# Interface substitutions in a minibinder against a hemerythrin-like protein

The target was a hemerythrin-like domain-containing protein from Eubacteriales. The site lay on its helices, where nonpolar and aromatic side chains were bordered by charged and polar ones. The binder was a 76-residue miniprotein that met this surface with two helices and the adjoining loops.

Target sequence: MLKLNEKYMYGVEEMDTEHAELISRAERLMEAYQKGETDSEIIRLLEYLAAYVVIHFRNEEMLLSSYGYPLLEAHRALHREFKNDVITLQNAIHAEGMTLQSRLKLTHLTTEWIDHHIGSEDKIIADYIKSKRSL

Starting binder sequence: SEKEKRMKIRKRMKKKMLKAMDEDVFDPNNYQIVYKVFGNDDDDALTEEELEKYERELDRQIEKNERKLERKRRRQ

Backbone model:
């Protein structure tokens, strides 16, 4: 289960604050899912997470752009892939309900993907920003 | 500048959206507004006027949901 903890805190306040909110929304969704909440409640919480993710990714990309991060486009590509995967999942659940494939994808996106992206990809960009601020 | 004006509008919309989510008055089907306003890589894809139009639509949907929530509380 994804949990907010110190491993996601990098000392870049702008990122740390939004990562904490993102993780909290993912935790809320997974808790509702594990408790067996209705499909409509799971969809509602997924929509909230998806909306927050889109806002967060834009803010993060603008922050990186302001520091001239050289691999910004590669980072944007990761964000686009996630956004597209969430849209595809939302459409599949709407059309077919909560199938086994949708459950596996939901779990992957809300746990494994977020943990890897924030825990490794975003650490790299946070370290870059900190290095620029120390100069 | 036009870029600064667009940035200010997006900041207002972000605040409104986050508050609406916290108060559970954000319409789950509003992700289209989110994608149009925040999901585009091109900062210039939307004009100031188009952003203001999306902000007015966001305001209408939040207000509608607030009235819905208020009516639900009165029945209890």
């Amino acid at each position: 289960m994804l949990k907010l903890n110190e491993k996601y805190m990098y000392g870049v306040e702008e990122m740390d604050t939004e990562h904490a909110e993102l993780i909290s929304r993912a935790e809320r969704l997974m808790e509702a899912y594990q408790k067996g909440e209705t499909d409509s409640e799971i969809i509602r919480l997924l929509e909230y997470l998806a909306a927050y993710v889109v806002i967060h990714f834009r803010n993060e990309e603008m922050l990186l752009s302001s520091y001239g991060y050289p691999l910004l486009e590669a980072h944007r590509a990761l964000h686009r892939e996630f956004k597209n995967d969430v849209i595809t999942l939302q459409n599949a659940i709407h059309a077919e309900g909560m199938t086994l494939q949708s459950r596996l994808k939901l779990t992957h996106l809300t746990t494994e993907w977020i943990d890897h992206h924030i825990g490794s990809e975003d650490k790299i960009i946070a370290d870059y920003i900190k290095s620029k601020r120390s100069l | 500048s036009e870029k600064e004006k667009r940035m200010k509008i997006r900041k207002r919309m972000k605040k409104k959206m986050l508050k609406a989510m916290d108060e559970d008055v954000f319409d789950p089907n509003n992700y289209q507004i989110v994608y149009k306003v925040f999901g585009n890589d091109d900062d210039d894809a939307l004009t100031e006027e188009e952003l203001e139009k999306y902000e007015r639509e966001l305001d209408r949907q939040i207000e509608k949901n607030e009235r819905k929530l208020e009516r639900k509380r009165r029945r209890q």

All structures and binding effects described here were predicted by computation, and none was measured in a laboratory. Each variant was made from, and compared with, the current lead, meaning the best-ranked design up to that point.

## Helix 2 and the end of helix 1

V37E changed a helix 2 valine that only grazed target Arg58. The substitution was computed to be unfavorable, and the starting design remained the current lead. No reliable bound arrangement was obtained, so contacts could not explain the result.

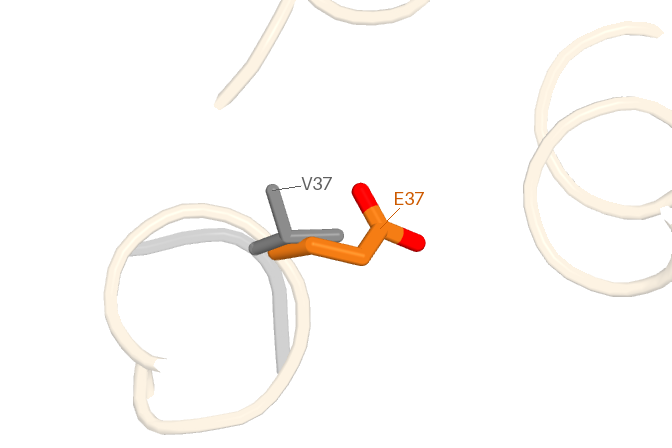
V37E, with the old side chain in gray and the new in orange; target residues, blue in other close-ups, are too distant to be drawn. Only one of the repeated predictions is pictured each time, with dashes for its possible hydrogen bonds; only those that persist from model to model count as bonds in the text.

D22W, P28Y and G39E were made together. Binder Asp22 had formed a salt bridge with target Arg25, Pro28 had rested on target Glu47, and the Gly39 backbone had hydrogen-bonded to target Lys83. Predicted affinity fell. The variant could not be placed on the target with confidence, and no single substitution could be blamed.

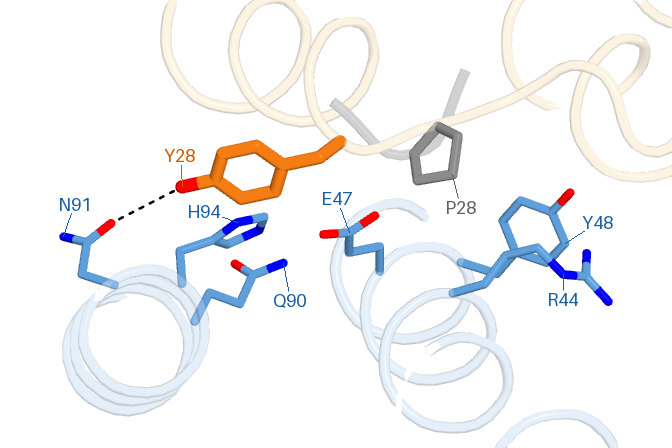
P28Y, with target Arg44, Glu47, Tyr48, Gln90, Asn91 and His94.

V34F enlarged a helix 2 residue that sat against target Ala51 and Val54. The change was predicted to be damaging. The binding geometry became uncertain; one possibility is that a phenyl ring was too large for the space between the helices.

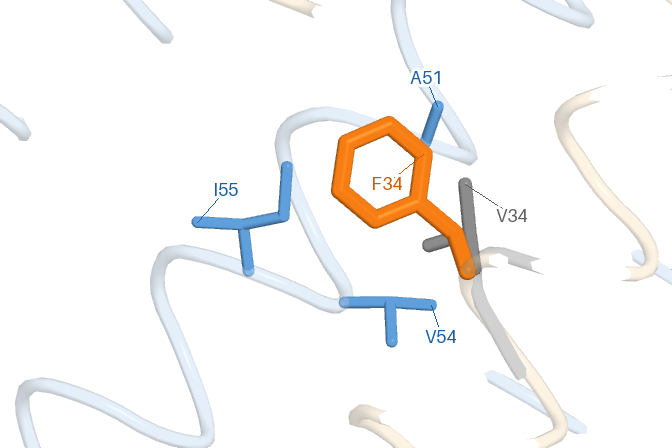
V34F laid onto the earlier design's pose, with target Ala51, Val54 and Ile55.

## The helix 1 face

K14E reversed the charge of a binder lysine that formed a salt bridge with target Glu18 and lay against target Ile55. Predicted affinity rose sharply, and the variant became the current lead. Glu14 kept the Ile55 contact and hydrogen-bonded to target Asn59, while binder Tyr31 gained contact with target Ala51. The new hydrogen bond, perhaps helped by reduced repulsion within the very basic helix 1, apparently outweighed the like charge of Glu18.

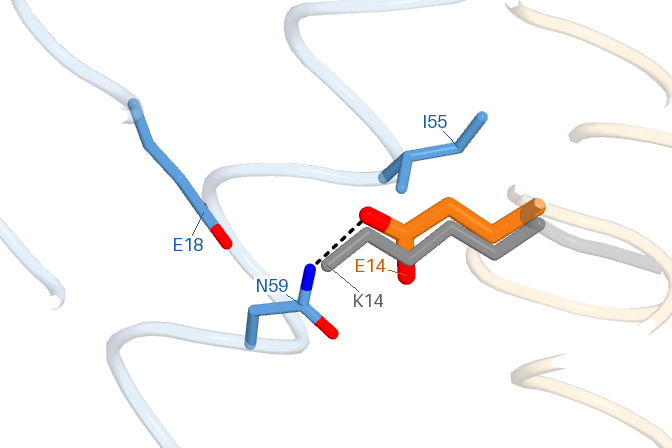
K14E, with target Glu18, Ile55 and Asn59.

M21E replaced a binder methionine that touched target Arg25, Tyr48 and Ala51. It was predicted to weaken binding. The glutamate kept Tyr48 and paired with Arg25 but lost Ala51, and the salt bridges from binder Asp22 and Asp24 to target Arg25 and Arg44 disappeared. The new ion pair probably just displaced an existing one, at a cost in nonpolar contact.

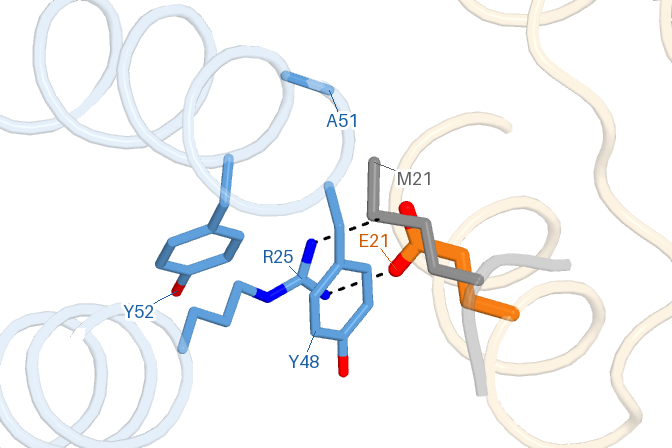
M21E, with target Arg25, Tyr48, Ala51 and Tyr52.

M7E altered a methionine near the start of helix 1 that had no consistent target contact in the current lead. The substitution was computed to be favorable and was carried forward. Glu7 formed a salt bridge with target Arg58, although binder Phe38 lost contact with target Val54. An acid plausibly suited this spot because Arg58 also lay near the positive charge of binder Arg10.

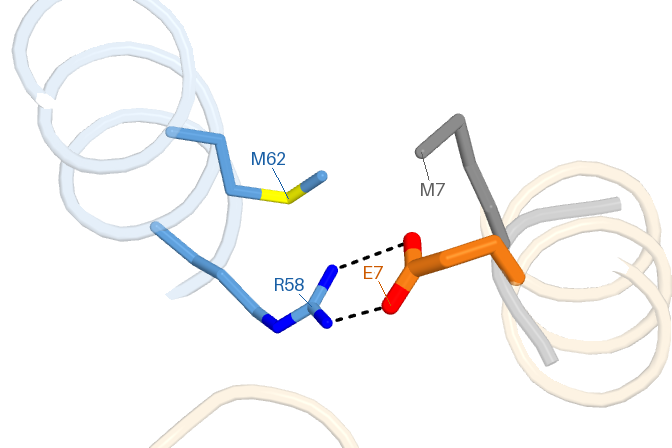
M7E, with target Arg58 and Met62.

M21E was then made in the Glu7 background, where the methionine still touched target Arg25, Tyr48 and Ala51. Predicted affinity was again lower. The glutamate paired with Arg25, and the same two neighboring salt bridges were lost. Added contacts from binder Tyr31 to target Glu47 and Tyr48 apparently did not compensate.

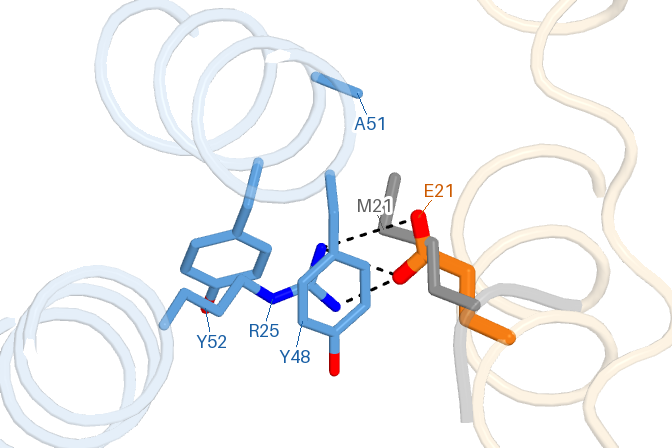
M21E in the Glu7 background, with target Arg25, Tyr48, Ala51 and Tyr52.

E7I, E14I and V25W changed the binder glutamates that engaged target Arg58 and Asn59, along with a loop valine that brushed target Tyr48. The combination was predicted to be severely damaging. Ile7 scarcely reached target Met62, Ile14 lay against target Ile55 and Asn59 without a hydrogen bond, and Trp25 found no stable partner. Loss of both polar interactions was a likely cause, though the individual effects were not separated.

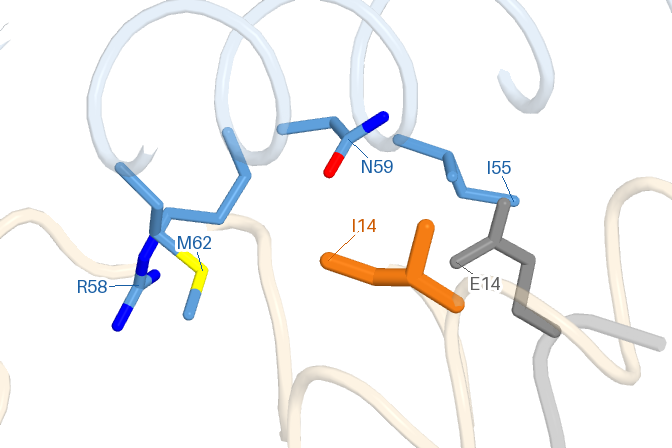
E14I, with target Ile55, Arg58, Asn59 and Met62.

## The helix 2 face and its flanks

P28Y, on its own, replaced the proline that began helix 2 and rested on target Glu47. Predicted affinity fell. Tyr28 still touched Glu47, and binder Tyr31 gained a hydrogen bond to target Gln90, so the contacts did not account for the decline.

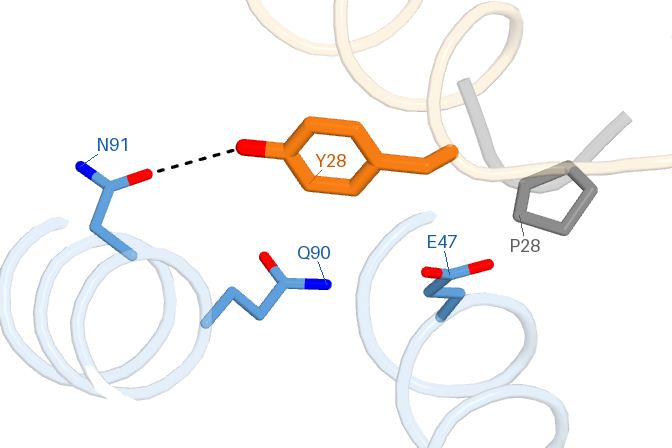
P28Y, with target Glu47, Gln90 and Asn91.

Y31E exchanged a binder ring lying over target Ala50 and Ala51 for an acid. It was predicted to be tolerated, with essentially no change, and the current lead was retained. Glu31 hydrogen-bonded to target Gln90 but pressed against the like-charged target Glu47, and binder Gly39 lost its bond to target Lys83. Gains and losses may have canceled.

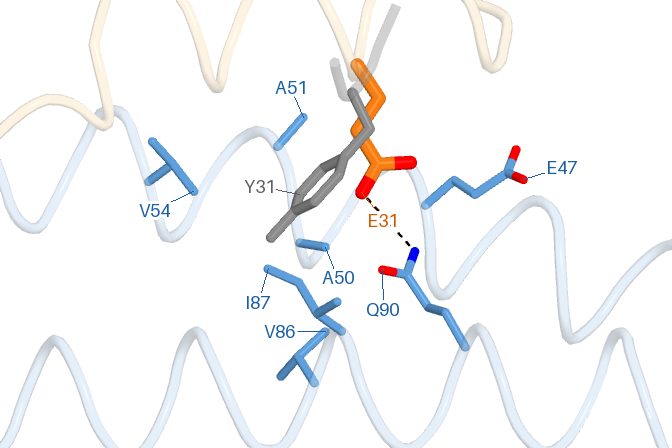
Y31E, with target residues including Glu47, Ala50, Ala51 and Gln90.

E7W, V34A and F38E were combined. Binder Glu7 had paired with target Arg58, Val34 had touched target Ala51 and Val54, and Phe38 had covered target Ile55 and Arg58. Predicted affinity was far lower. Trp7 lay on target Met62, Ala34 kept only Ala51, and Glu38 sat against Val54 and Ile55. Losing a salt bridge while placing a charge on nonpolar surface was probably costly.

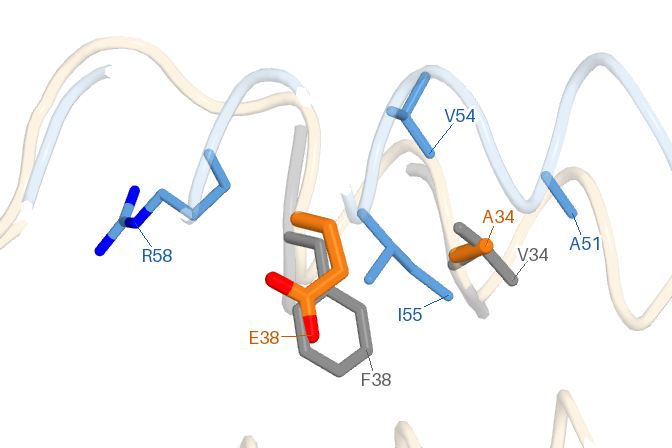
F38E and V34A, with target Ala51, Val54, Ile55 and Arg58.

Another variant carried E7M, L18R and F26Q. In the current lead, Glu7 bridged to target Arg58, Leu18 met target Tyr52, and Phe26 lay across target Tyr48 and Ala51. The set was computed to be strongly unfavorable. Binder Arg18 gained salt bridges to target Glu18 and Glu21 and a hydrogen bond to Tyr52, but Met7 traded Arg58 for target Met62, and Gln26 lost Ala51. The added polar contacts seemingly could not offset those losses.

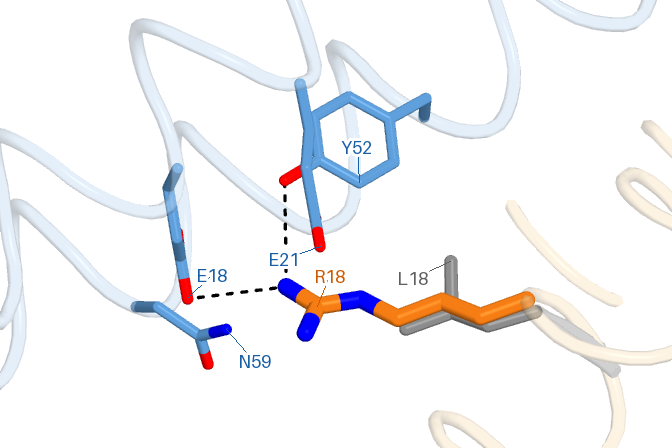
L18R, with target Glu18, Glu21, Tyr52 and Asn59.

Y31L put a branched aliphatic side chain in place of the binder tyrosine over target Ala50 and Ala51. It was predicted to strengthen binding, and this variant became the current lead. Leu31 touched both alanines and also target Glu47, although the bond from binder Gly39 to target Lys83 was lost. Leucine may have fitted this shallow patch better than tyrosine, without the repulsion that glutamate brought.

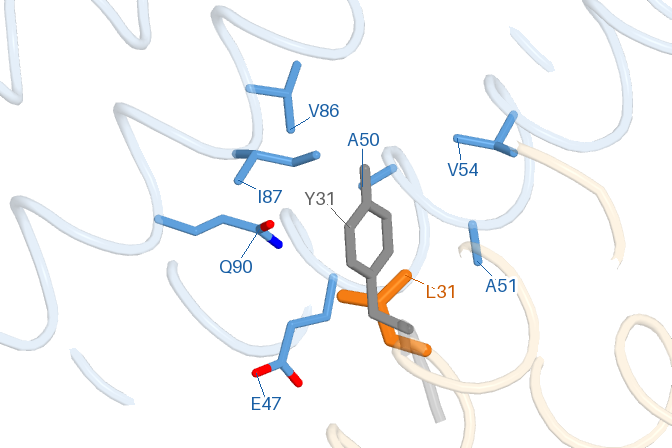
Y31L, with target residues including Glu47, Ala50 and Ala51.

## The connecting loop and the helices on either side

D24F replaced a binder loop aspartate that formed a salt bridge with target Arg44 and a hydrogen bond with target Tyr48. The substitution was computed to be unfavorable. Phe24 leaned on Tyr48 but no longer engaged Arg44, which suggested that the ring contact alone did not repay what was lost.

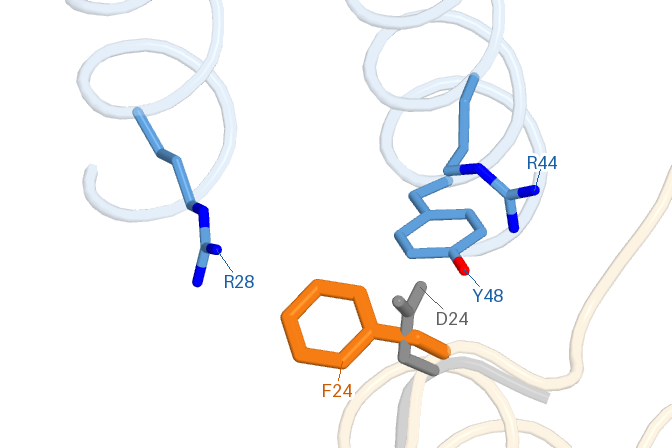
D24F, with target Arg28, Arg44 and Tyr48.

D24G, P28F and Y35E removed that same aspartate, the proline beside target Glu47, and a tyrosine that lay on target Val54 and Ile87 and hydrogen-bonded to target Gln90. Together they were predicted to weaken binding. Gly24 hardly contacted target Tyr48, Phe28 reached target His94, and Glu35 retained only Ile87. The losses at binder position 24, position 35 or both could have been responsible.

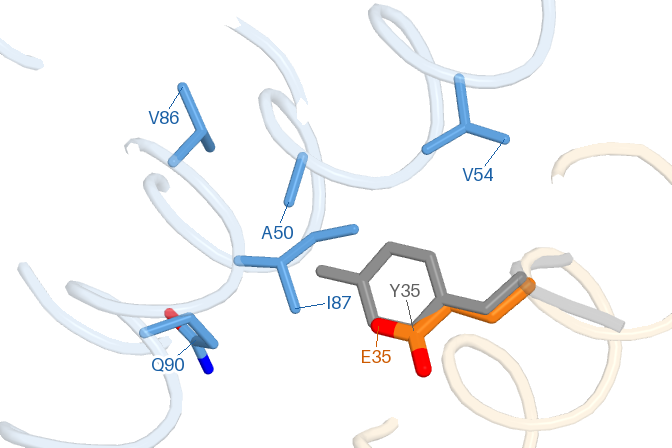
Y35E, with target residues including Val54, Ile87 and Gln90.

E14K restored lysine where the binder glutamate touched target Ile55 and hydrogen-bonded to target Asn59. Predicted affinity fell. Lys14 regained the salt bridge with target Glu18 and lost the Asn59 bond. This agreed with the earlier, opposite exchange and suggested that the nearest charge was a poor guide to this position.

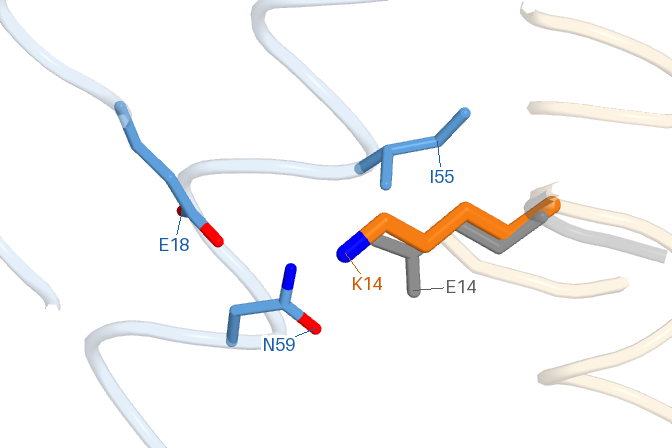
E14K, with target Glu18, Ile55 and Asn59.

F38D placed a short acid where the binder ring covered target Ile55 and Arg58. Predicted affinity fell steeply. Asp38 touched target Val54 and formed a salt bridge with target Lys83, as did binder Asp41, but both of the ring's contacts were gone. This single substitution implied that nonpolar coverage here was worth much more than extra ion pairs.

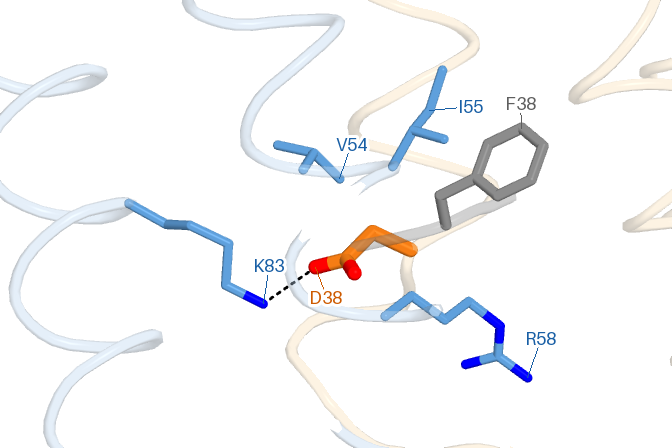
F38D, with target Val54, Ile55, Arg58 and Lys83.

V25F, F26L and Y35N were introduced together. Binder Val25 had skimmed target Tyr48, Phe26 had contacted target Tyr48 and Ala51, and Tyr35 had engaged target Val54, Ile87 and Gln90. The variant was predicted to have lower affinity. Phe25 remained peripheral, Leu26 made a backbone hydrogen bond to Tyr48 but lost Ala51, and Asn35 only grazed Val54. Binder Leu31 also lost target Ala50. Shrinking two aromatic residues probably left the interface less well filled.

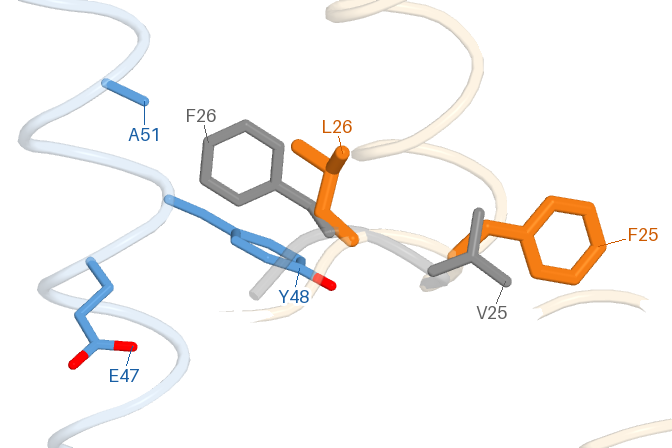
F26L and V25F, with target Glu47, Tyr48 and Ala51.

D24K, P28Y and V34A changed the binder aspartate bonded to target Arg44 and Tyr48, the proline on target Glu47, and the valine against target Ala51 and Val54. The combination was predicted to be advantageous and was kept. Lys24 lay along Arg44 despite their like charges, Tyr28 rested on target Gln90 and His94, and Ala34 made only faint contact. Binder Leu31, Phe38 and Gly39 gained contacts with target Gln90, Val54 and Lys83, respectively, while binder Met21 lost target Arg25 and Ala51. Since P28Y alone had been unfavorable in an earlier background, context appeared to matter. Helix 2 may have settled differently, but no one substitution could be credited.

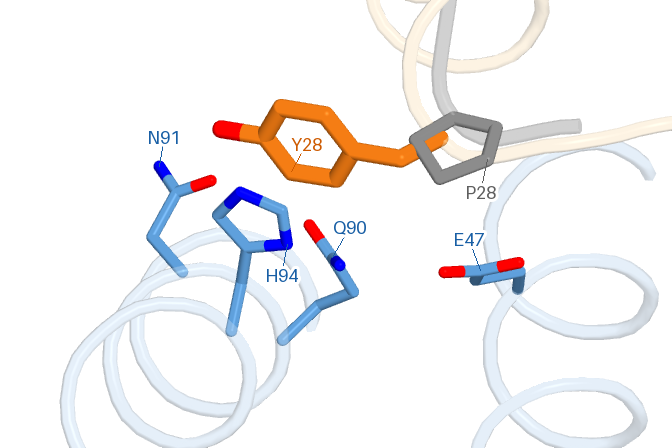
P28Y, with target Glu47, Gln90, Asn91 and His94.

## The interface as a whole

That variant was the best design overall, with a predicted affinity far higher than that of the start and a confidently modelled interface. It carried M7E, K14E, D24K, P28Y, Y31L and V34A.

Final binder sequence: SEKEKREKIRKRMEKKMLKAMDEKVFDYNNLQIAYKVFGNDDDDALTEEELEKYERELDRQIEKNERKLERKRRRQ

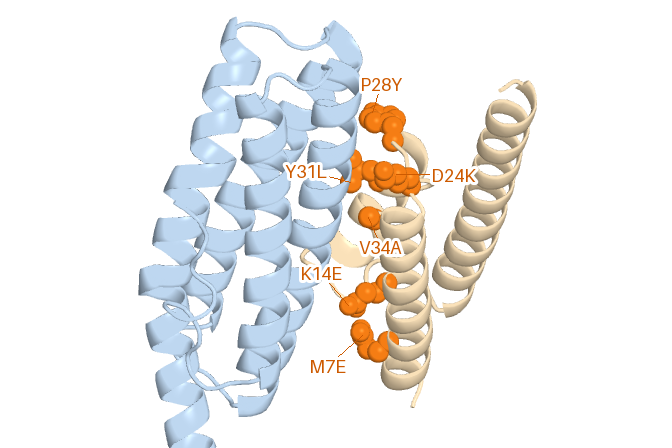
The final complex, with the target in pale blue, the binder in pale orange and the side chains that differ from the start as orange spheres.

The predictions favored nonpolar coverage of the target helix running from Glu47 to Arg58. Single substitutions supported binder Phe38 over target Ile55 and Arg58, Leu31 over target Ala50 and Ala51, and Met21 beside target Tyr48. Aromatic residues at binder positions 26 and 35 also appeared useful, although that evidence came only from combined changes. On helix 1, the predictions favored glutamate at position 7, paired with target Arg58, and at position 14, hydrogen-bonded to target Asn59. Binder Lys24, Tyr28 and Ala34 were supported only as a set.

The predictions argued against acids at binder positions 21, 37 and especially 38, against lysine at 14, and against phenylalanine at 24 or 34. A new salt bridge was favored where it used an otherwise idle side chain, as at position 7, and disfavored where it displaced nonpolar contacts, as at positions 21 and 38.